Shaping a minibinder for a HEPN domain protein

The target is a HEPN domain-containing protein from Ignisphaera aggregans, possibly a single domain of it. Its site is a mostly helical surface of hydrophobic side chains mixed with charged ones.

Target sequence: MNLVSSLNFTHTPREELEALLNIALLQDLGEPLKAIFLYTYVEKISAEVIEVSGERKLRRLLCRMSSKRRVGRALAILRREGALSEDEYRELKRAFRALRCVRNSFLHRVCNEECPAISFSDIVNAVQLYTSRTREYISKMLISWSTV

The 68-residue starting minibinder: SDEEFREILDEIVKALVKIMRLLGLDVTEEELREILEKAGSFEDLIDAAVKIFEEILDYAFEKYLESQ

In silico complex, binder last:
């Protein structure tokens, strides 16, 4: 049995999120299934961004917010707080629109939905960038909370 | 089709067990398969798999925050 001690989460938030990204990559899955799990991952860390941001109104709406709005609001928070440049913000928006498109095509079992012309490897790179930027933001906010 | 459903089920089970074991969660392929194969449709299978993955992510985040 592989004990969890090797996945010790006493590391920095950066190292924790890298471990979670490795989990979310699911390397052996075909692209449609991978898109499903990658978007779920993006949605979950988007919720964490909203929670950590302290935006009281958005936190109360989180459980009723659509996944598209949740991801969009998290990207907007990161841009406003300087965690994303304008170019990175636009890149992530395009990539996550494409990721959701691939996911939805598979979930609806339709072959005729045309998704944006972004390679899946570029989508994965965007998820990795998003992970890096959210880790930086979450770490900053957690340190801020601890120095009250 | 039943064959397509079984193939997708097998892929999901292997991926989720791999993730769970990396996190030290004691789960077998048989246990997870029994939960997921009860799905009545392809859509139900995916919904159940996503819910399990969300719980895995919540566990990982909670464990991380507790270790700070």
């Amino acid at each position: 049995m592989n004990l969890v001690s090797s996945l010790n989460f006493t590391h920095t938030p950066r190292e924790e999120l890298e471990a979670l990204l490795n989990i979310a990559l699911l390397q052996d899955l075909g692209e449609p299934l991978k898109a499903i799990f990658l978007y779920t991952y993006v949605e979950k860390i988007s919720a964490e961004v909203i929670e950590v941001s302290g935006e009281r109104k958005l936190r109360r709406l989180l459980c009723r917010m659509s996944s598209k709005r949740r991801v969009g609001r998290a990207l907007a928070i990161l841009r406003r707080e300087g965690a994303l440049s304008e170019d990175e913000y636009r890149e992530l928006k395009r990539a996550f629109r494409a990721l959701r498109c691939v996911r939805n095509s598979f979930l609806h079992r339709v072959c005729n939905e045309e998704c944006p012309a972004i390679s899946f490897s570029d989508i994965v790179n965007a998820v990795q960038l998003y992970t890096s930027r959210t880790r930086e933001y979450i770490s900053k906010m957690l340190i801020s909370w601890s120095t009250v | 089709s039943d064959e397509e459903f079984r193939e997708i089920l097998d892929e999901i089970v292997k991926a989720l067990v791999k993730i769970m074991r990396l996190l030290g969660l004691d789960v077998t392929e048989e246990e997870l398969r029994e939960i997921l194969e009860k799905a009545g449709s392809f859509e139900d299978l995916i919904d159940a798999a996503v819910k399990i993955f969300e719980e895995i992510l919540d566990y990982a985040f909670e464990k991380y925050l507790e270790s700070q």

All structures and binding effects here come from computer modelling rather than measurement. The binder meets the target through helices 1 and 3. Each round mutates the working design, meaning the best so far, and mutations carry forward only where stated.

Q: What does I12L/L25E/F53H do to the starting design?

A: It is expected to hurt. Leu12 in helix 1 adds target Phe37, and loop residue Glu25 hydrogen-bonds to the backbone of target Asn8. In helix 3, however, His53 keeps target Phe37 but loses Thr40. A more polar ring may suit this greasy patch poorly, though the mutations are not tested separately.

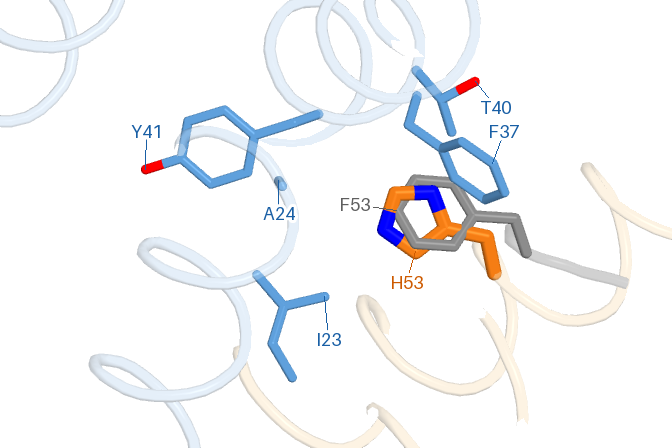
F53H, with the old side chain gray, the new one orange and target residues, including Phe37 and Thr40, blue. In every panel, a dashed line is a polar contact in that particular model; the text counts only contacts that most of the models share.

Q: How does A15S/D58P/L65V fare?

A: This set is expected to hurt badly. Beforehand, Ala15 rests on target Leu29, Asp58 pairs with target Lys44, and Leu65 grazes target Leu142. The variant cannot be placed reliably. Proline removes a charge and probably disrupts helix 3, making it the likeliest cause.

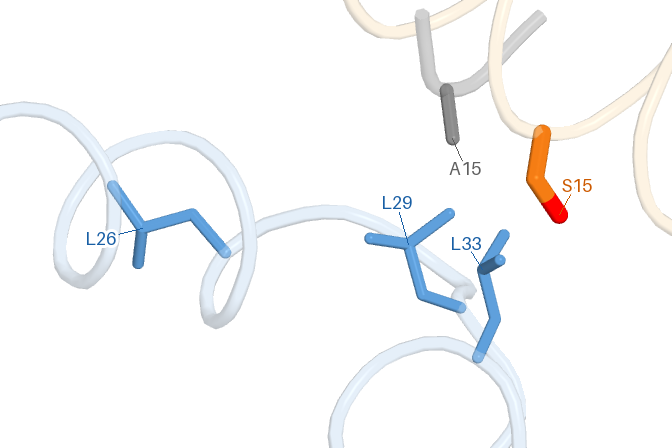
A15S beside target Leu26, Leu29 and Leu33.

Q: What about V50E alone, in helix 3?

A: It is expected to hurt a great deal. Val50 lightly brushes target Ile36 and Thr40. Glu50 lies against Ile36 and forms a salt bridge with target Arg103, but the binder shifts, and helix 1 loses contacts with target Ile23, Leu33 and Arg109. The new ion pair apparently cannot repay the cost of putting a charge beside hydrophobic surface.

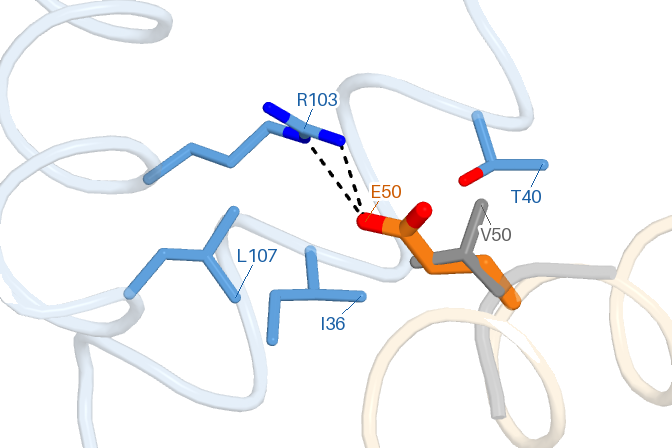
V50E with target Ile36, Thr40 and Arg103.

Q: What follows from Y64F, near the end of helix 3?

A: The mutation is expected to help, and it joins the working design. Tyr64 has no stable partner, whereas Phe64 settles against target Arg14, Arg135 and Ile138 as the binder repositions. Without its hydroxyl, the ring probably fits better among the isoleucine and the arginines' nonpolar stems.

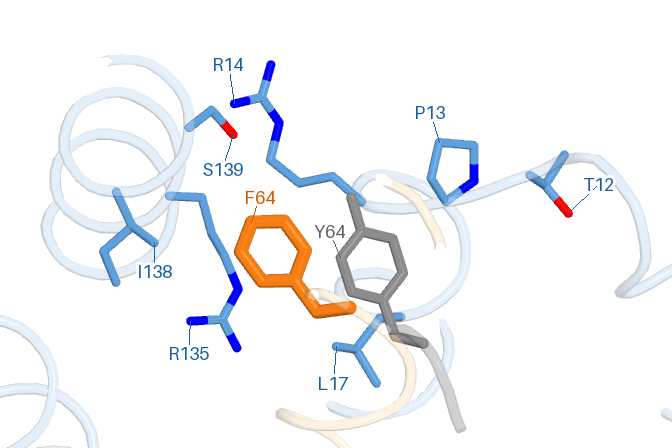
Y64F among target Arg14, Arg135 and Ile138.

Q: How does I12Y/A15M/E54L compare?

A: The trio is expected to hurt severely. Met15 trades target Leu29 for Gln27 and Phe37, and Leu54 removes a negative charge near target Glu43. But Tyr12 loses the isoleucine's hold on target Leu33 and Phe37, suggesting that it is too bulky or polar there.

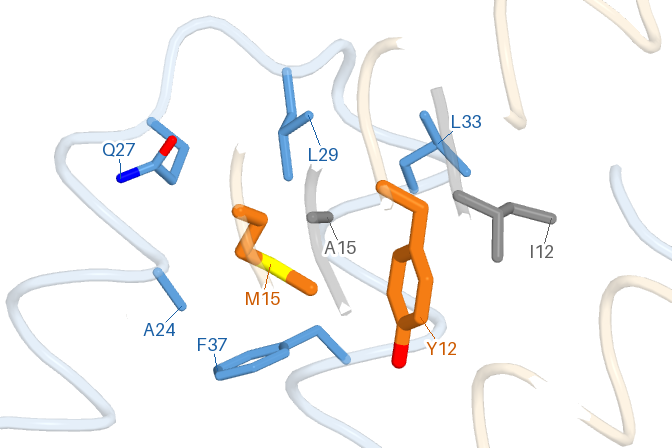
I12Y/A15M with target Gln27, Leu29, Leu33 and Phe37.

Q: What happens with E11K/S67G/Q68A?

A: These are expected to hurt considerably. The binder shifts, and Lys11 in helix 1 leaves target Leu33, only skimming Asp28 and Leu29. At the C-terminus, Ala68 loses a hydrogen bond to target Ser139. Ser67 has no steady contact to lose, but glycine may fray the end of helix 3.

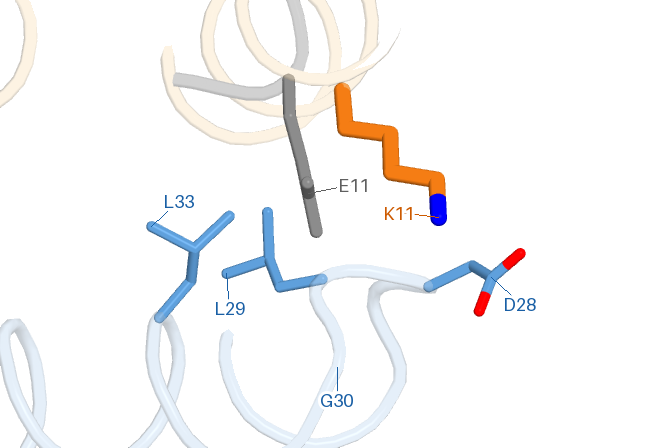
E11K near target Asp28, Leu29 and Leu33.

Q: And V50G/F61N/F64Q, all in helix 3?

A: They are expected to hurt greatly, and no dependable binding arrangement emerges. Val50 had rested on target Thr40, and both phenylalanines on target Ile138, among other residues. Replacing all three probably strips away too much nonpolar surface.

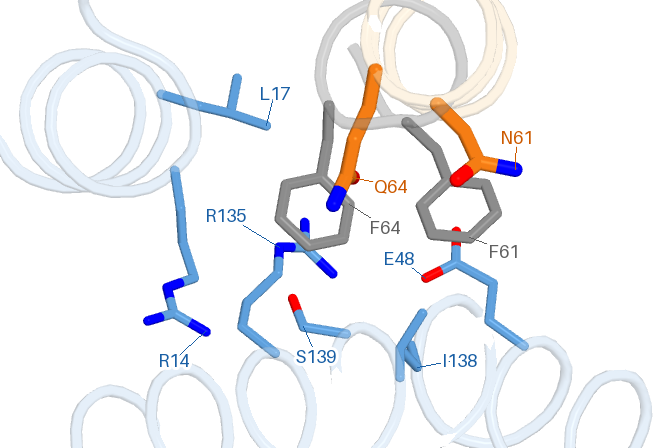
F61N/F64Q laid onto the earlier design's pose, with target Arg14, Glu48, Arg135 and Ile138.

Q: What does A15F/F61L/L65R do?

A: It is expected to help, and the variant becomes the working design. Where Ala15 reaches only target Leu29, Phe15 also covers Ala24, Gln27 and Phe37. In the shifted complex, Leu61 meets target Leu17 and Lys44, while Arg65 forms a salt bridge with target Glu48, previously a neighbour of Phe61. Fuller packing and better charge pairing may both contribute.

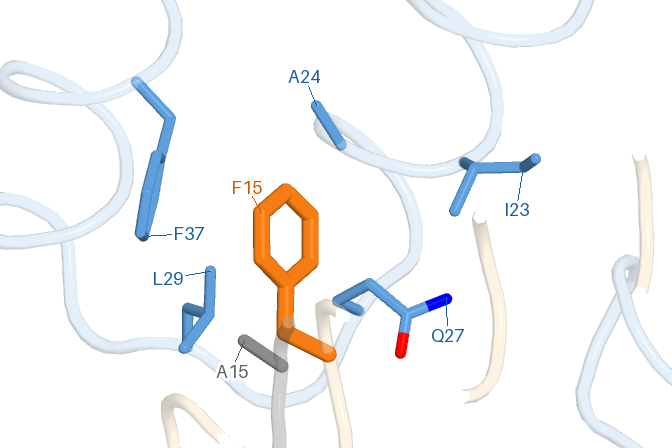
A15F with target Ala24, Gln27, Leu29 and Phe37.

Q: What comes of Q68V at the C-terminus?

A: Little change is predicted. Valine gives up the hydrogen bond to target Ser139, stays against Leu142 and adds Ile143, plausibly an even trade of polar for nonpolar contact. Gln68 stays.

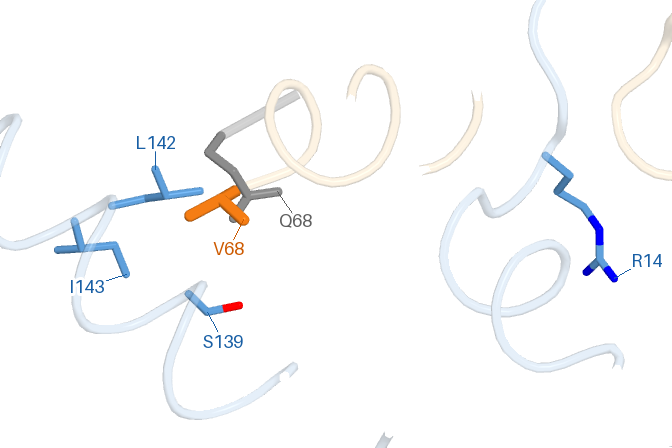
Q68V beside target Ser139, Leu142 and Ile143.

Q: How does E11K/I19S/K63R fare?

A: Together they are expected to help, and all three carry forward. Lys63 in helix 3 only grazes target Pro13, but Arg63 lies against it and forms a salt bridge with target Glu16. Lys11 moves from target Leu33 to Asp28 and Leu29, while Ser19 largely lets go of target Leu20 and Ile23. Placing positive charges near acidic residues may outweigh that lost packing.

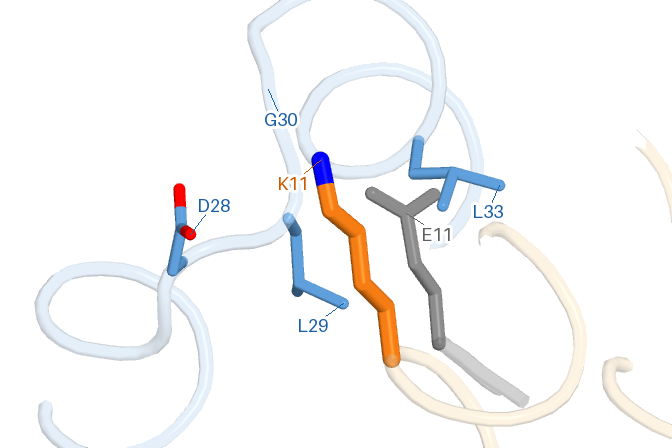
E11K with target Asp28, Leu29, Gly30 and Leu33.

Q: What does Q68A do by itself?

A: Predicted binding holds about level, so Gln68 remains. Alanine keeps target Leu142 but loses the Ser139 hydrogen bond, which again looks dispensable. With E11K also tolerated, suspicion for the E11K/S67G/Q68A result falls on glycine, although the surrounding design has changed.

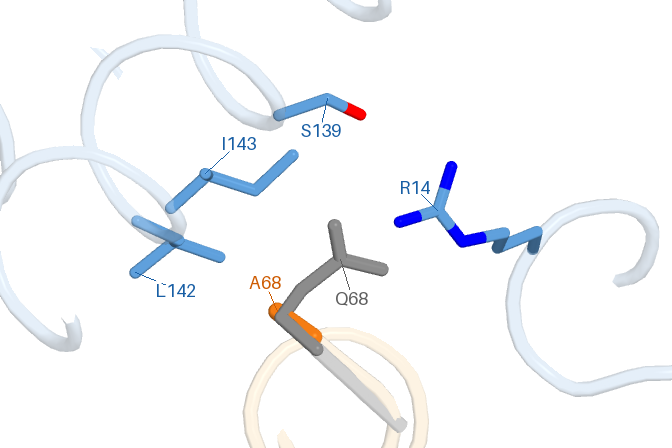
Q68A near target Ser139 and Leu142.

Q: What about I12V/L22M/I46R?

A: No real difference is expected. In helix 1, Val12 keeps target Leu33 and Phe37, and Met22 adds target Glu16 to the leucine's partners. In helix 3, Arg46 keeps target Ile36 and swaps Leu107 for Phe106, but approaches the like-charged target Arg109. Preserved packing may explain the tie.

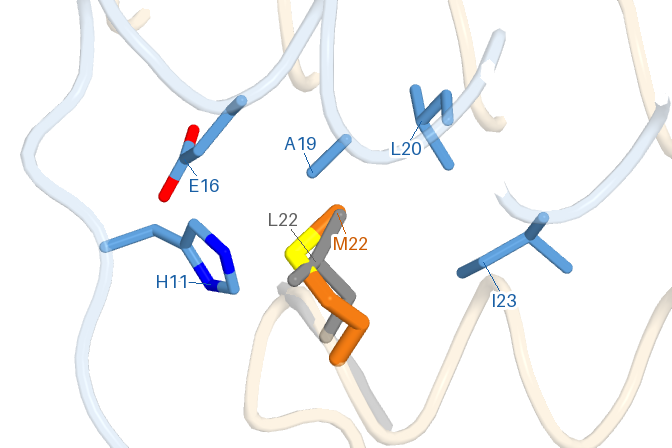
L22M among target His11, Glu16, Ala19, Leu20 and Ile23.

Q: How does A49W in helix 3 compare?

A: This one is expected to hurt. Ala49 sits against target Phe37, whereas Trp49 reaches Leu33 and Ile36. The binder's Ile12 loses both target Leu33 and Phe37, so the large ring seems to crowd out existing packing.

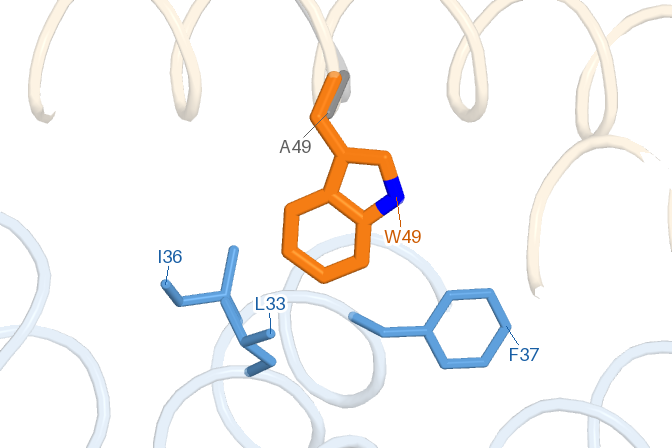
A49W with target Leu33, Ile36 and Phe37.

Q: What follows from K11N?

A: It is expected neither to help nor to hurt. Asparagine replaces the lysine's packing against target Asp28 and Leu29 with a hydrogen bond to the Asp28 backbone. Lys11 stays, though its charge appears unnecessary.

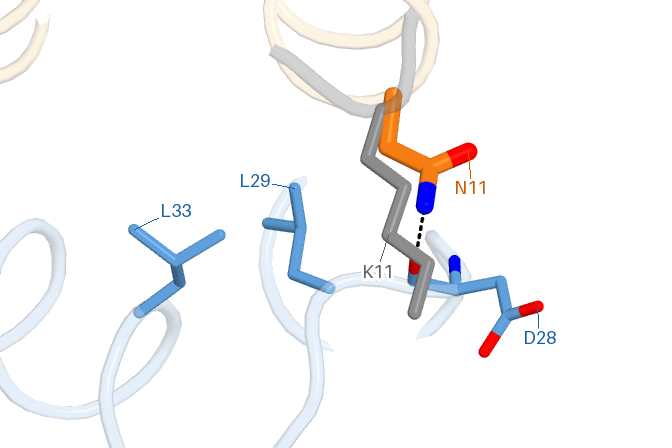
K11N beside target Asp28 and Leu29.

Q: And I46V?

A: The prediction is essentially unchanged. Valine reaches target Ile36 and Leu107 just as isoleucine does, so the extra carbon seems to matter little.

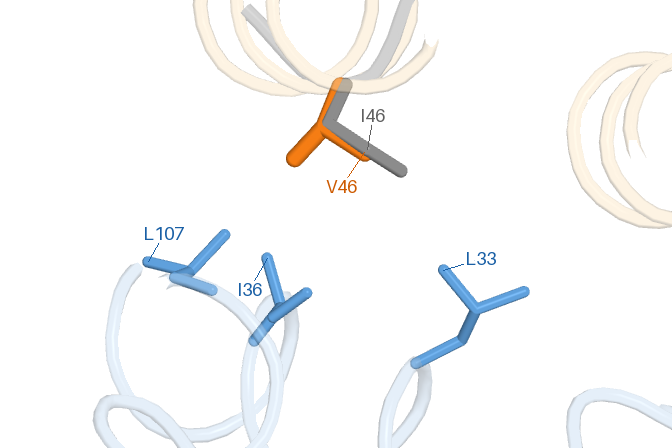
I46V with target Ile36 and Leu107.

Q: What does K18E/F53L/F64Y do?

A: The combination is expected to hurt. Glu18 in helix 1 adds a hydrogen bond to target Gln27, Tyr64 adds one to the backbone of target Arg135, and Leu53 keeps target Phe37 and Thr40. Yet the binder's Ile12, Phe15 and Glu54 each lose a contact. Looser packing may outweigh the new bonds, and the earlier Y64F result also favors phenylalanine.

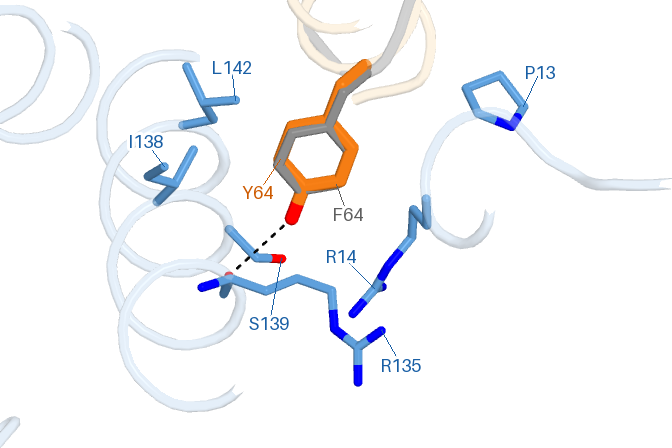
F64Y among target Arg14, Arg135, Ile138 and Ser139.

The best design overall carries E11K/A15F/I19S/F61L/K63R/Y64F/L65R. It has a confidently modelled interface and is predicted to bind far better than the start.

Its sequence: SDEEFREILDKIVKFLVKSMRLLGLDVTEEELREILEKAGSFEDLIDAAVKIFEEILDYALERFRESQ

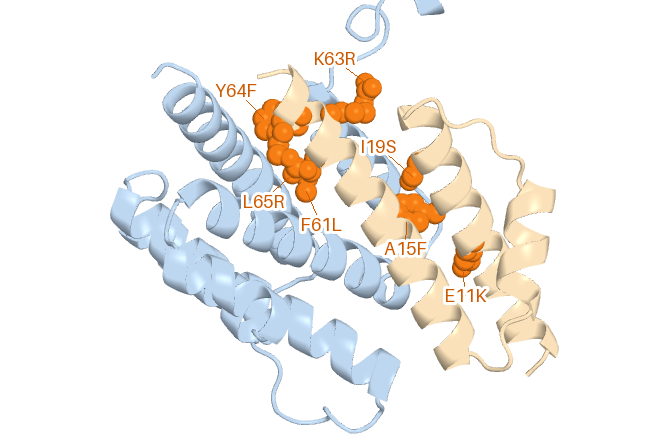
The final complex, with the target pale blue, the binder pale orange and side chains that differ from the start as orange spheres.

The predictions favor a binder that covers the target's Leu29, Leu33, Ile36 and Phe37 with well-fitted hydrophobic side chains: isoleucine or valine at binder positions 12 and 46, phenylalanine at 15 and 53, small Ala49 and uncharged Val50. The binder's Leu22 and Leu57 extend that surface toward target Leu20 and Tyr41.

Farther along helix 3, they favor Phe64 against target Arg14, Arg135 and Ile138, the only gain isolated in a single mutation. Arginines at 63 and 65, facing target Glu16 and Glu48, are supported as parts of combinations, while binder positions 11 and 68 tolerate variety. The predictions argue against glutamate at 50, tryptophan at 49 and, less directly, polar replacements for the hydrophobic anchors or proline and glycine in helix 3. An added hydrogen bond or salt bridge is no guarantee of improvement when packing suffers.